# An antibody against a helix-turn-helix protein

The target was a helix-turn-helix domain-containing protein from Actinomycetes, possibly just one domain of it. Its site was largely helical, with adjoining loops, and mixed charged residues with hydrophobic patches.

Target sequence: MDELVALYGAGLSIAEVSRKFGIYTRTAAAHLVRRSVSLRQRGLALADTPEAVRLYVSGLTLVEVGLRFGVSQQAVRRAVAAAGVEIRPRGRRAKERLT

Starting antibody Fv: VH: QVQLVQSGAEVKETGESLNISCKVSGNSFTIDFISWVRQMPGNGLEWMGRIFLGRPYINYRPSFQGHVTISADKSTSTAYLQWRSLKASDTAMYYCAREGYPPRGNRRSTYDRNIWGQGTMVTVSS VL: EIVMTQSPLTLPVTPGAPASISCRSSQSLLLAGGFALLDWYLQKPGQSPQLLIYLKSNRYSGVPDRFSGSGSGTDFTLKISRVEAEDVGVYYCMQLLKNSDFGQGTRLEIK

The predicted pose of the binder on its target:
Amino acid sequence: MDELVALYGAGLSIAEVSRKFGIYTRTAAAHLVRRSVSLRQRGLALADTPEAVRLYVSGLTLVEVGLRFGVSQQAVRRAVAAAGVEIRPRGRRAKERLT
Amino acid sequence: QVQLVQSGAEVKETGESLNISCKVSGNSFTIDFISWVRQMPGNGLEWMGRIFLGRPYINYRPSFQGHVTISADKSTSTAYLQWRSLKASDTAMYYCAREGYPPRGNRRSTYDRNIWGQGTMVTVSS
Amino acid sequence: EIVMTQSPLTLPVTPGAPASISCRSSQSLLLAGGFALLDWYLQKPGQSPQLLIYLKSNRYSGVPDRFSGSGSGTDFTLKISRVEAEDVGVYYCMQLLKNSDFGQGTRLEIK
Repeated sequence: MDELVALYGAGLSIAEVSRKFGIYTRTAAAHLVRRSVSLRQRGLALADTPEAVRLYVSGLTLVEVGLRFGVSQQAVRRAVAAAGVEIRPRGRRAKERLT
Repeated sequence: QVQLVQSGAEVKETGESLNISCKVSGNSFTIDFISWVRQMPGNGLEWMGRIFLGRPYINYRPSFQGHVTISADKSTSTAYLQWRSLKASDTAMYYCAREGYPPRGNRRSTYDRNIWGQGTMVTVSS
Repeated sequence: EIVMTQSPLTLPVTPGAPASISCRSSQSLLLAGGFALLDWYLQKPGQSPQLLIYLKSNRYSGVPDRFSGSGSGTDFTLKISRVEAEDVGVYYCMQLLKNSDFGQGTRLEIK
């Protein structure tokens, strides 16, 4: 269960952690609360929008940014689009190269 | 808290290879970009490139692509800047940085999301 | 490719006086909601750079309120309402829209 707390702190959502450990979301949430971990909001908090935009513009995918904040890619998409940033086409990362 | 600790100063000759490092230390579960910034003596800051520690994704400033290699070892949380063959014009201070903004709604975190290493002075004589 | 141009390159200021540093980008950095993809850094003598203002106008943690940022999509200003001796150093703007890049720097000096 220390891994559950670490993954949540690294940005995985309750749903993602629940799926990884094969437990209900309420069980995962209860475990985090027992460890004094503050739970994130379902949507992207307004206070987190600037960092989410920076990460996206720097090259992270919507999924990766969502993992960082514990929200869906659609929540990130809405926040980034609302900030006026053009959304890159799905299924293709702009100019990404393997090294 | 979280610190970026760079390898020590280097004195080298033209044509030699070099690898300098930037270790992320402290108790951090956040995966973010690490950037490299050059400052030649008496000059301003030049962004060289960034690497995402979560997967192999590197952006280079075009003028540095092919001259340096940016890499990372995720298992040790260390980013690297490498030269195959140093030039005298590589004499500079090199900074690594984790660039980020403070979380406005997180009162429990003392995380400083914008953190710079102490710098690595590289001197290349001909 | 975004060109960042700062002015002035050297700024002598009397202690206690206001200071204003300009940064111009070759492309708009504007986001909705009053943000722009532009940060301001200070490098004090012998130190690593430190973030002062992020996304045009947000003061970083611990930065005194005498520092403020403003601007449009291509023209940005860093203001210091009353310059103190500890404010000496080189000020850089940095764009975040396409990779990153710094302006040339503005050296603030006490005269």

Heavy- and light-chain residues carry the prefixes H: and L:, and unprefixed residues belong to the target. Numbering runs sequentially along each chain. All structures and binding effects were computed, and none was tested experimentally.

## The heavy-chain loops

With glutamate in place of H:Arg50 and aspartate in place of H:Asn59, the modelled interface was plausibly less stable than in the starting design. The arginine had rested against Ser58, which the asparagine only grazed. The mutant could not be placed reliably on the target, so its contacts offered no explanation.

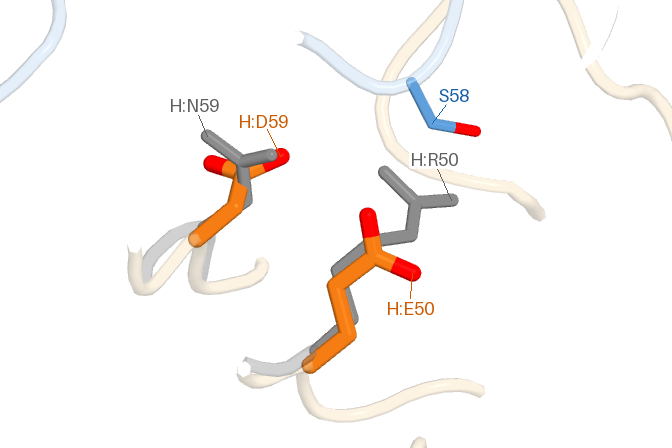
Glutamate at H:50 and aspartate at H:59 near Ser58, overlaid on the earlier pose, with old side chains gray, new ones orange and target residues blue. Only one of the repeated predictions is pictured each time, with dashes for its possible hydrogen bonds; only those that persist from model to model count as bonds in the text.

Relative to the starting design, still the current lead, phenylalanine in place of H:Tyr101 and histidine in place of H:Arg104 left the predicted association about the same. The new ring kept Glu51 and gained a backbone hydrogen bond with Arg68, but left Pro50 and Arg54. The histidine settled against Ala47 and made a backbone hydrogen bond with Asp48, so gains may have offset losses.

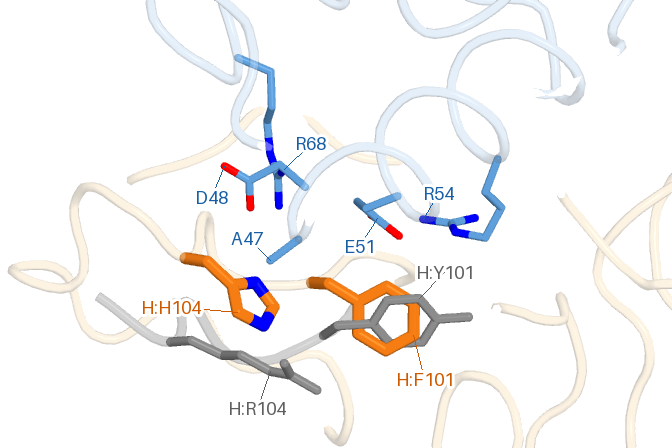
Phenylalanine at H:101 and histidine at H:104, with Ala47, Asp48, Glu51, Arg54 and Arg68.

For the mutant with glutamate in place of both H:Thr30 and H:Gly100, predicted affinity held steady. Threonine's packing on Arg68 disappeared, and H:Glu100 merely brushed that arginine. Neither new acid found a salt bridge.

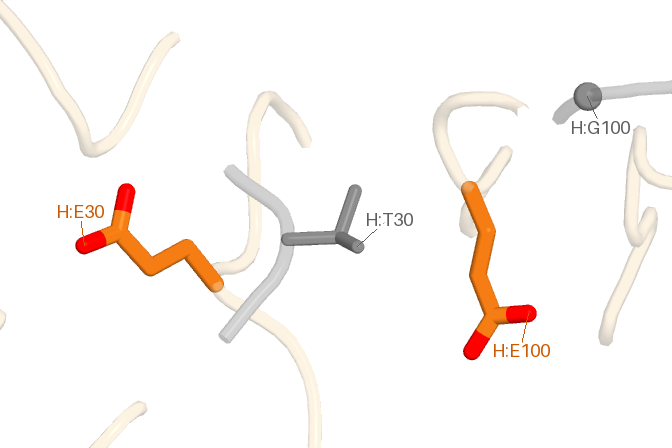
Glutamates at H:30 and H:100, with no target residue close enough to draw.

## CDR-H2 and the Ser58 to Leu60 stretch

With tryptophan in place of H:Phe52 and lysine in place of H:Tyr57, the modelled interface bound about as well as before. The two positions kept Leu60 and Gly59, respectively, but lost Glu64 and Glu96. The pose shifted, and fresh packing elsewhere, including H:Pro103 on Phe69, may have compensated.

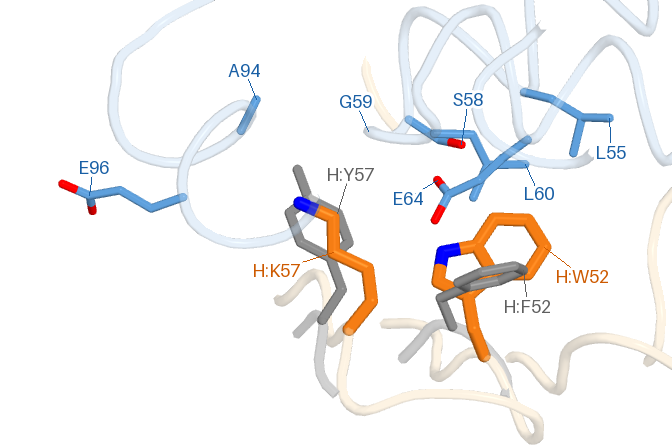
Tryptophan at H:52 and lysine at H:57, with Ser58, Gly59, Leu60, Glu64 and Glu96.

Tyrosine in place of H:Phe52, on its own, was predicted to be highly beneficial, and this mutant became the current lead. Phenylalanine had touched Leu60 and Glu64, whereas tyrosine packed only on Leu60 in a shifted pose. A hydroxyl could suit the polar edge of a hydrophobic patch, but the contacts did not explain so large a gain.

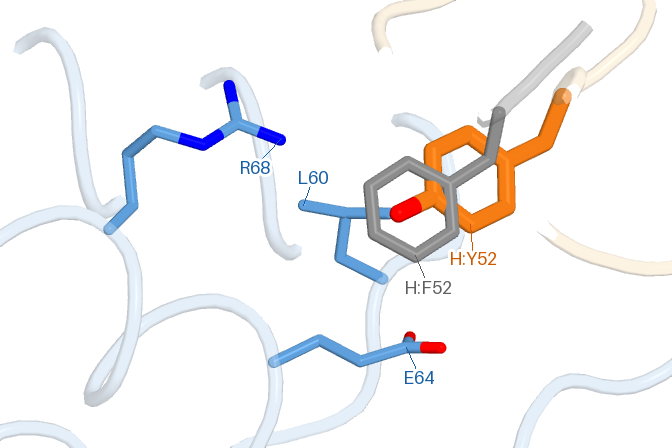
Tyrosine at H:52, with Leu60, Glu64 and Arg68.

After aspartate went in alone in place of H:Asn59, the modelled interface was plausibly less stable. In the current lead, asparagine hydrogen-bonded to the Ser58 backbone, while aspartate made no lasting contact. An amide can donate a hydrogen bond and a carboxylate cannot, which may explain why both mutants carrying this substitution fared poorly.

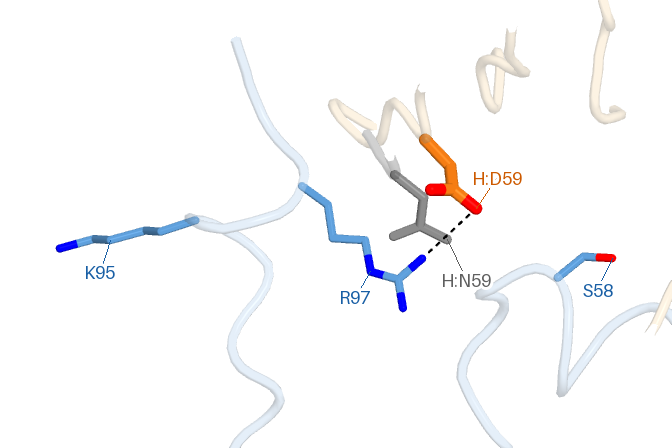
Aspartate at H:59, with Ser58, Lys95 and Arg97.

Relative to the current lead, aspartate in place of H:Tyr57 and serine in place of L:Leu31 greatly weakened the predicted association. Tyrosine had lain against Gly59 and Arg97, but aspartate only skimmed Arg93. Serine packed on Ala83 without leucine's light touches on Val53 and Val85. Both substitutions removed nonpolar surface, and either could have been responsible.

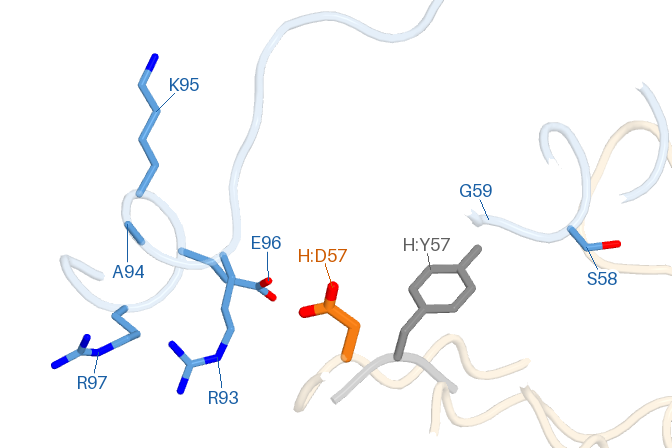
Aspartate at H:57, with Ser58, Gly59, Arg93 and Arg97.

For the mutant with glutamate in place of H:Asp32 and phenylalanine in place of H:Tyr57, predicted affinity declined. The longer acid kept the salt bridge to Arg68, though neighbouring H:Ile31 lost its backbone hydrogen bond there. Phenylalanine stayed on Gly59 and traded Arg97 for Ser58 and Glu96. Neither change clearly accounted for the decline.

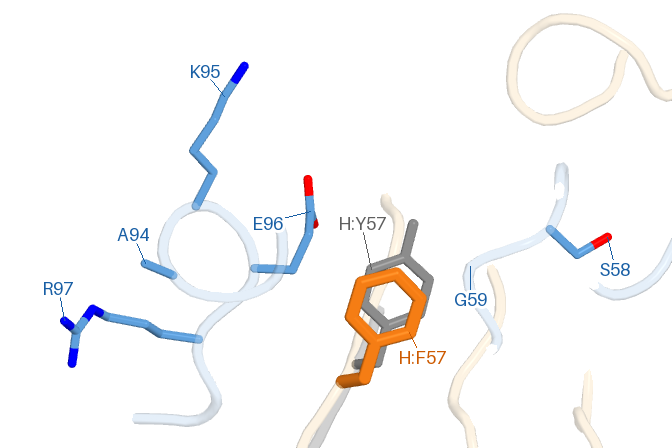
Phenylalanine at H:57, with Ser58, Gly59, Glu96 and Arg97.

## CDR-L1 and the patch around Ala83

With phenylalanine in place of L:Leu31 and lysine in place of L:Ala32, the modelled interface bound better, and both were carried forward into the current lead. The ring packed on Val53 and Val85, which leucine had scarcely reached. Lysine preserved the backbone hydrogen bond with Ala83 and extended the packing to Gly84. Fuller coverage of this nonpolar patch probably helped, though neither substitution was tried alone.

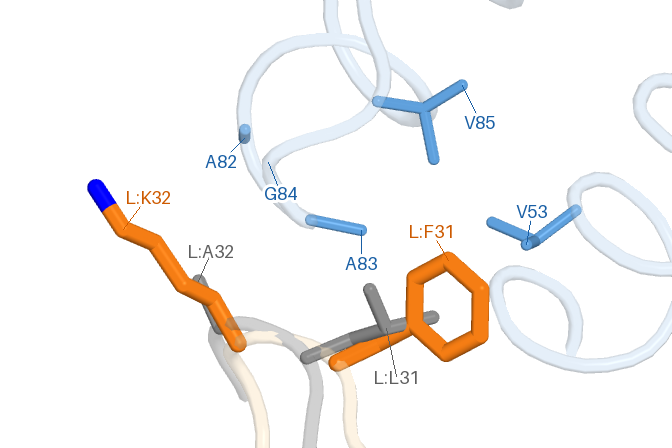
Phenylalanine at L:31 and lysine at L:32, with Val53, Ala83, Gly84 and Val85.

## CDR-H3 and the charged helix

Phenylalanine in place of H:Tyr101, this time alone, was predicted to be neutral for binding. The ring stayed on Glu51 and exchanged Arg54 for Pro50, suggesting that the hydroxyl contributed little.

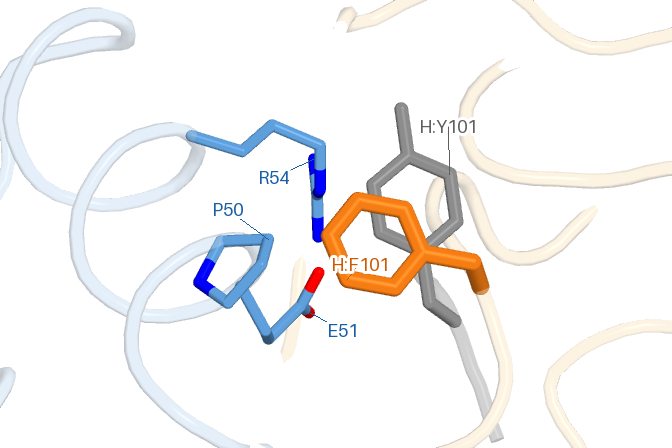
Phenylalanine at H:101, with Pro50, Glu51 and Arg54.

With arginine in place of H:Glu99, the modelled interface was plausibly more stable, making this mutant the current lead. Glutamate had offered a backbone hydrogen bond with Arg54. Arginine formed a salt bridge with Glu51 and packed on Arg54, despite their like charges. As the pose shifted, H:Gly100 took up a backbone bond with Arg54 and H:Tyr101 hydrogen-bonded to Asp48. Together these gains apparently outweighed the loss of H:Asp32's salt bridge to Arg68.

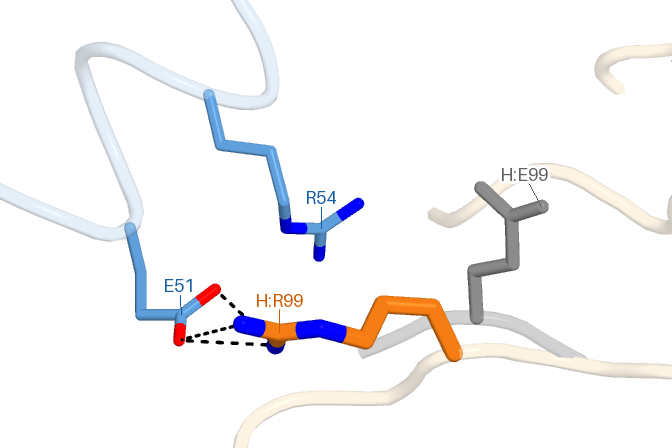
Arginine at H:99, with Glu51 and Arg54.

Relative to the current lead, arginine in place of H:Pro103 made little difference to the predicted association. Proline had no stable contact, whereas arginine bonded to the Ala47 backbone and paired with Asp48. However, the H:Gly100 bond and some packing on Arg68 were lost, perhaps cancelling the benefit.

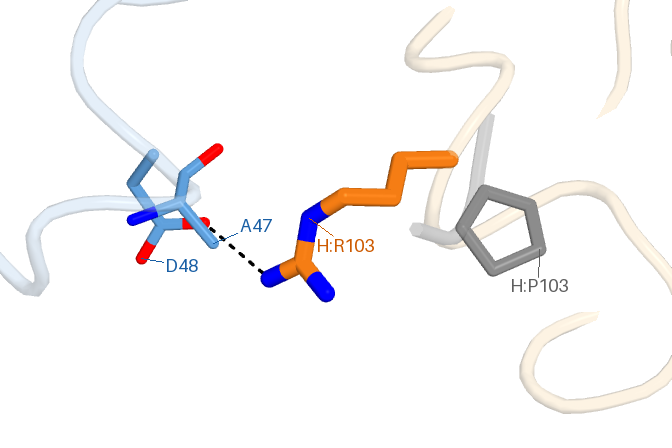
Arginine at H:103, with Ala47 and Asp48.

For the mutant with phenylalanine in place of H:Tyr101 and leucine in place of H:Arg104, predicted affinity was essentially unchanged. Phenylalanine gave up Asp48 and Phe69, kept Glu51 and Arg68, and added Leu55. Leucine packed on Pro50, which arginine had only brushed. Again the hydroxyl seemed dispensable.

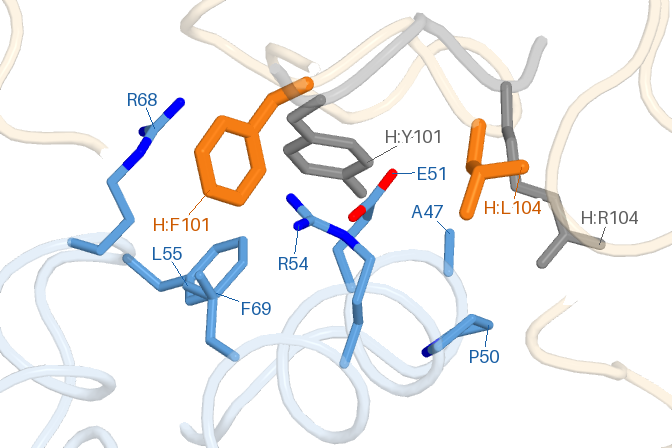
Phenylalanine at H:101 and leucine at H:104, with Pro50, Glu51, Leu55 and Arg68.

With isoleucine in place of H:Pro102 and tyrosine in place of H:Arg113, the modelled interface bound worse. Position H:102 went from grazing Glu51 to grazing Asp48, and neither residue at H:113 held onto the target. The cost may have been indirect, since removing a proline can loosen a loop, but the contacts left the cause open.

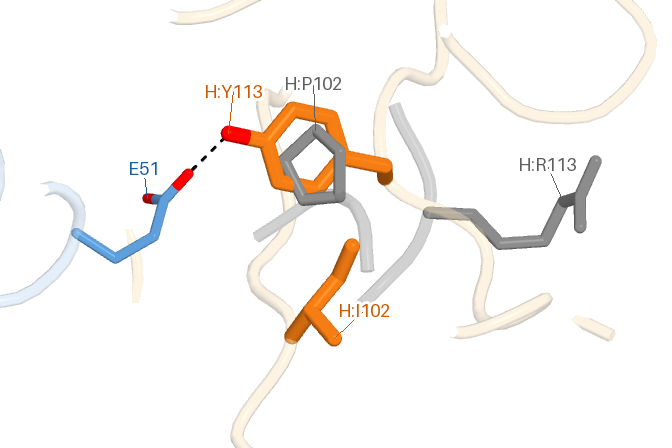
Isoleucine at H:102 and tyrosine at H:113, with Glu51.

## CDR-H2 at Ser58

Tyrosine in place of H:Arg50 was predicted to be severely detrimental. Like arginine, it packed on Ser58 and hydrogen-bonded to its backbone, so local contacts did not explain the drop. The pose moved, separating H:Ile31 from Arg68 and H:Tyr101 from Asp48. Since the mutant with glutamate here also fared worse, arginine's charge or flexible reach may have mattered.

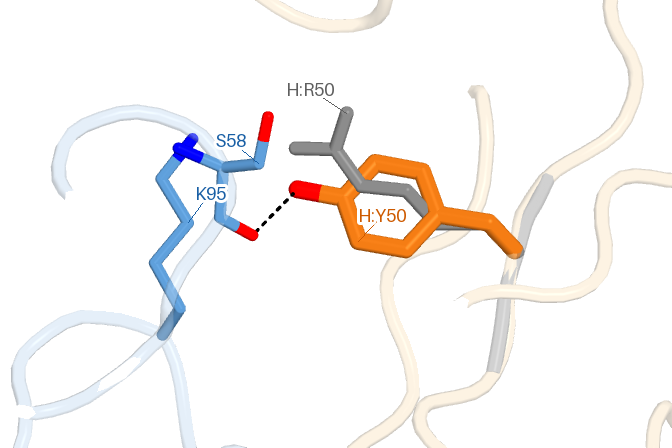
Tyrosine at H:50, with Ser58 and Lys95.

## What this target wants

The best design combined H:Tyr52, H:Arg99, L:Phe31 and L:Lys32. It had a confidently modelled interface and was predicted to bind far better than the starting antibody.

Final sequence: VH: QVQLVQSGAEVKETGESLNISCKVSGNSFTIDFISWVRQMPGNGLEWMGRIYLGRPYINYRPSFQGHVTISADKSTSTAYLQWRSLKASDTAMYYCARRGYPPRGNRRSTYDRNIWGQGTMVTVSS VL: EIVMTQSPLTLPVTPGAPASISCRSSQSLLFKGGFALLDWYLQKPGQSPQLLIYLKSNRYSGVPDRFSGSGSGTDFTLKISRVEAEDVGVYYCMQLLKNSDFGQGTRLEIK

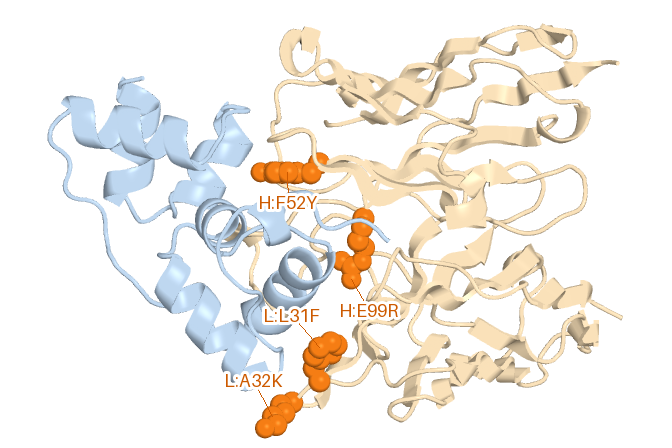
The final complex, with the target pale blue, the antibody pale orange and the substituted side chains as orange spheres.

Around Ser58 to Glu64, the predictions favored tyrosine at H:52 over Leu60, arginine at H:50 and asparagine at H:59. H:Tyr57 covered Gly59, while H:Arg55 paired with Glu64. On the charged helix, they favored arginine at H:99 facing Glu51 and accepted either tyrosine or phenylalanine at H:101, with H:Asp32 and H:Arg107 pairing with Arg54 and Asp48, respectively. On the light chain, they favored phenylalanine at L:31 against Val53 and Val85 together with lysine at L:32, whose backbone held Ala83.

The predictions argued against replacing H:Arg50, putting aspartate at H:59, shrinking H:57 and L:31 together to small polar residues, or pairing isoleucine at H:102 with tyrosine at H:113. Even a new salt bridge brought no predicted gain when other contacts slipped away with it.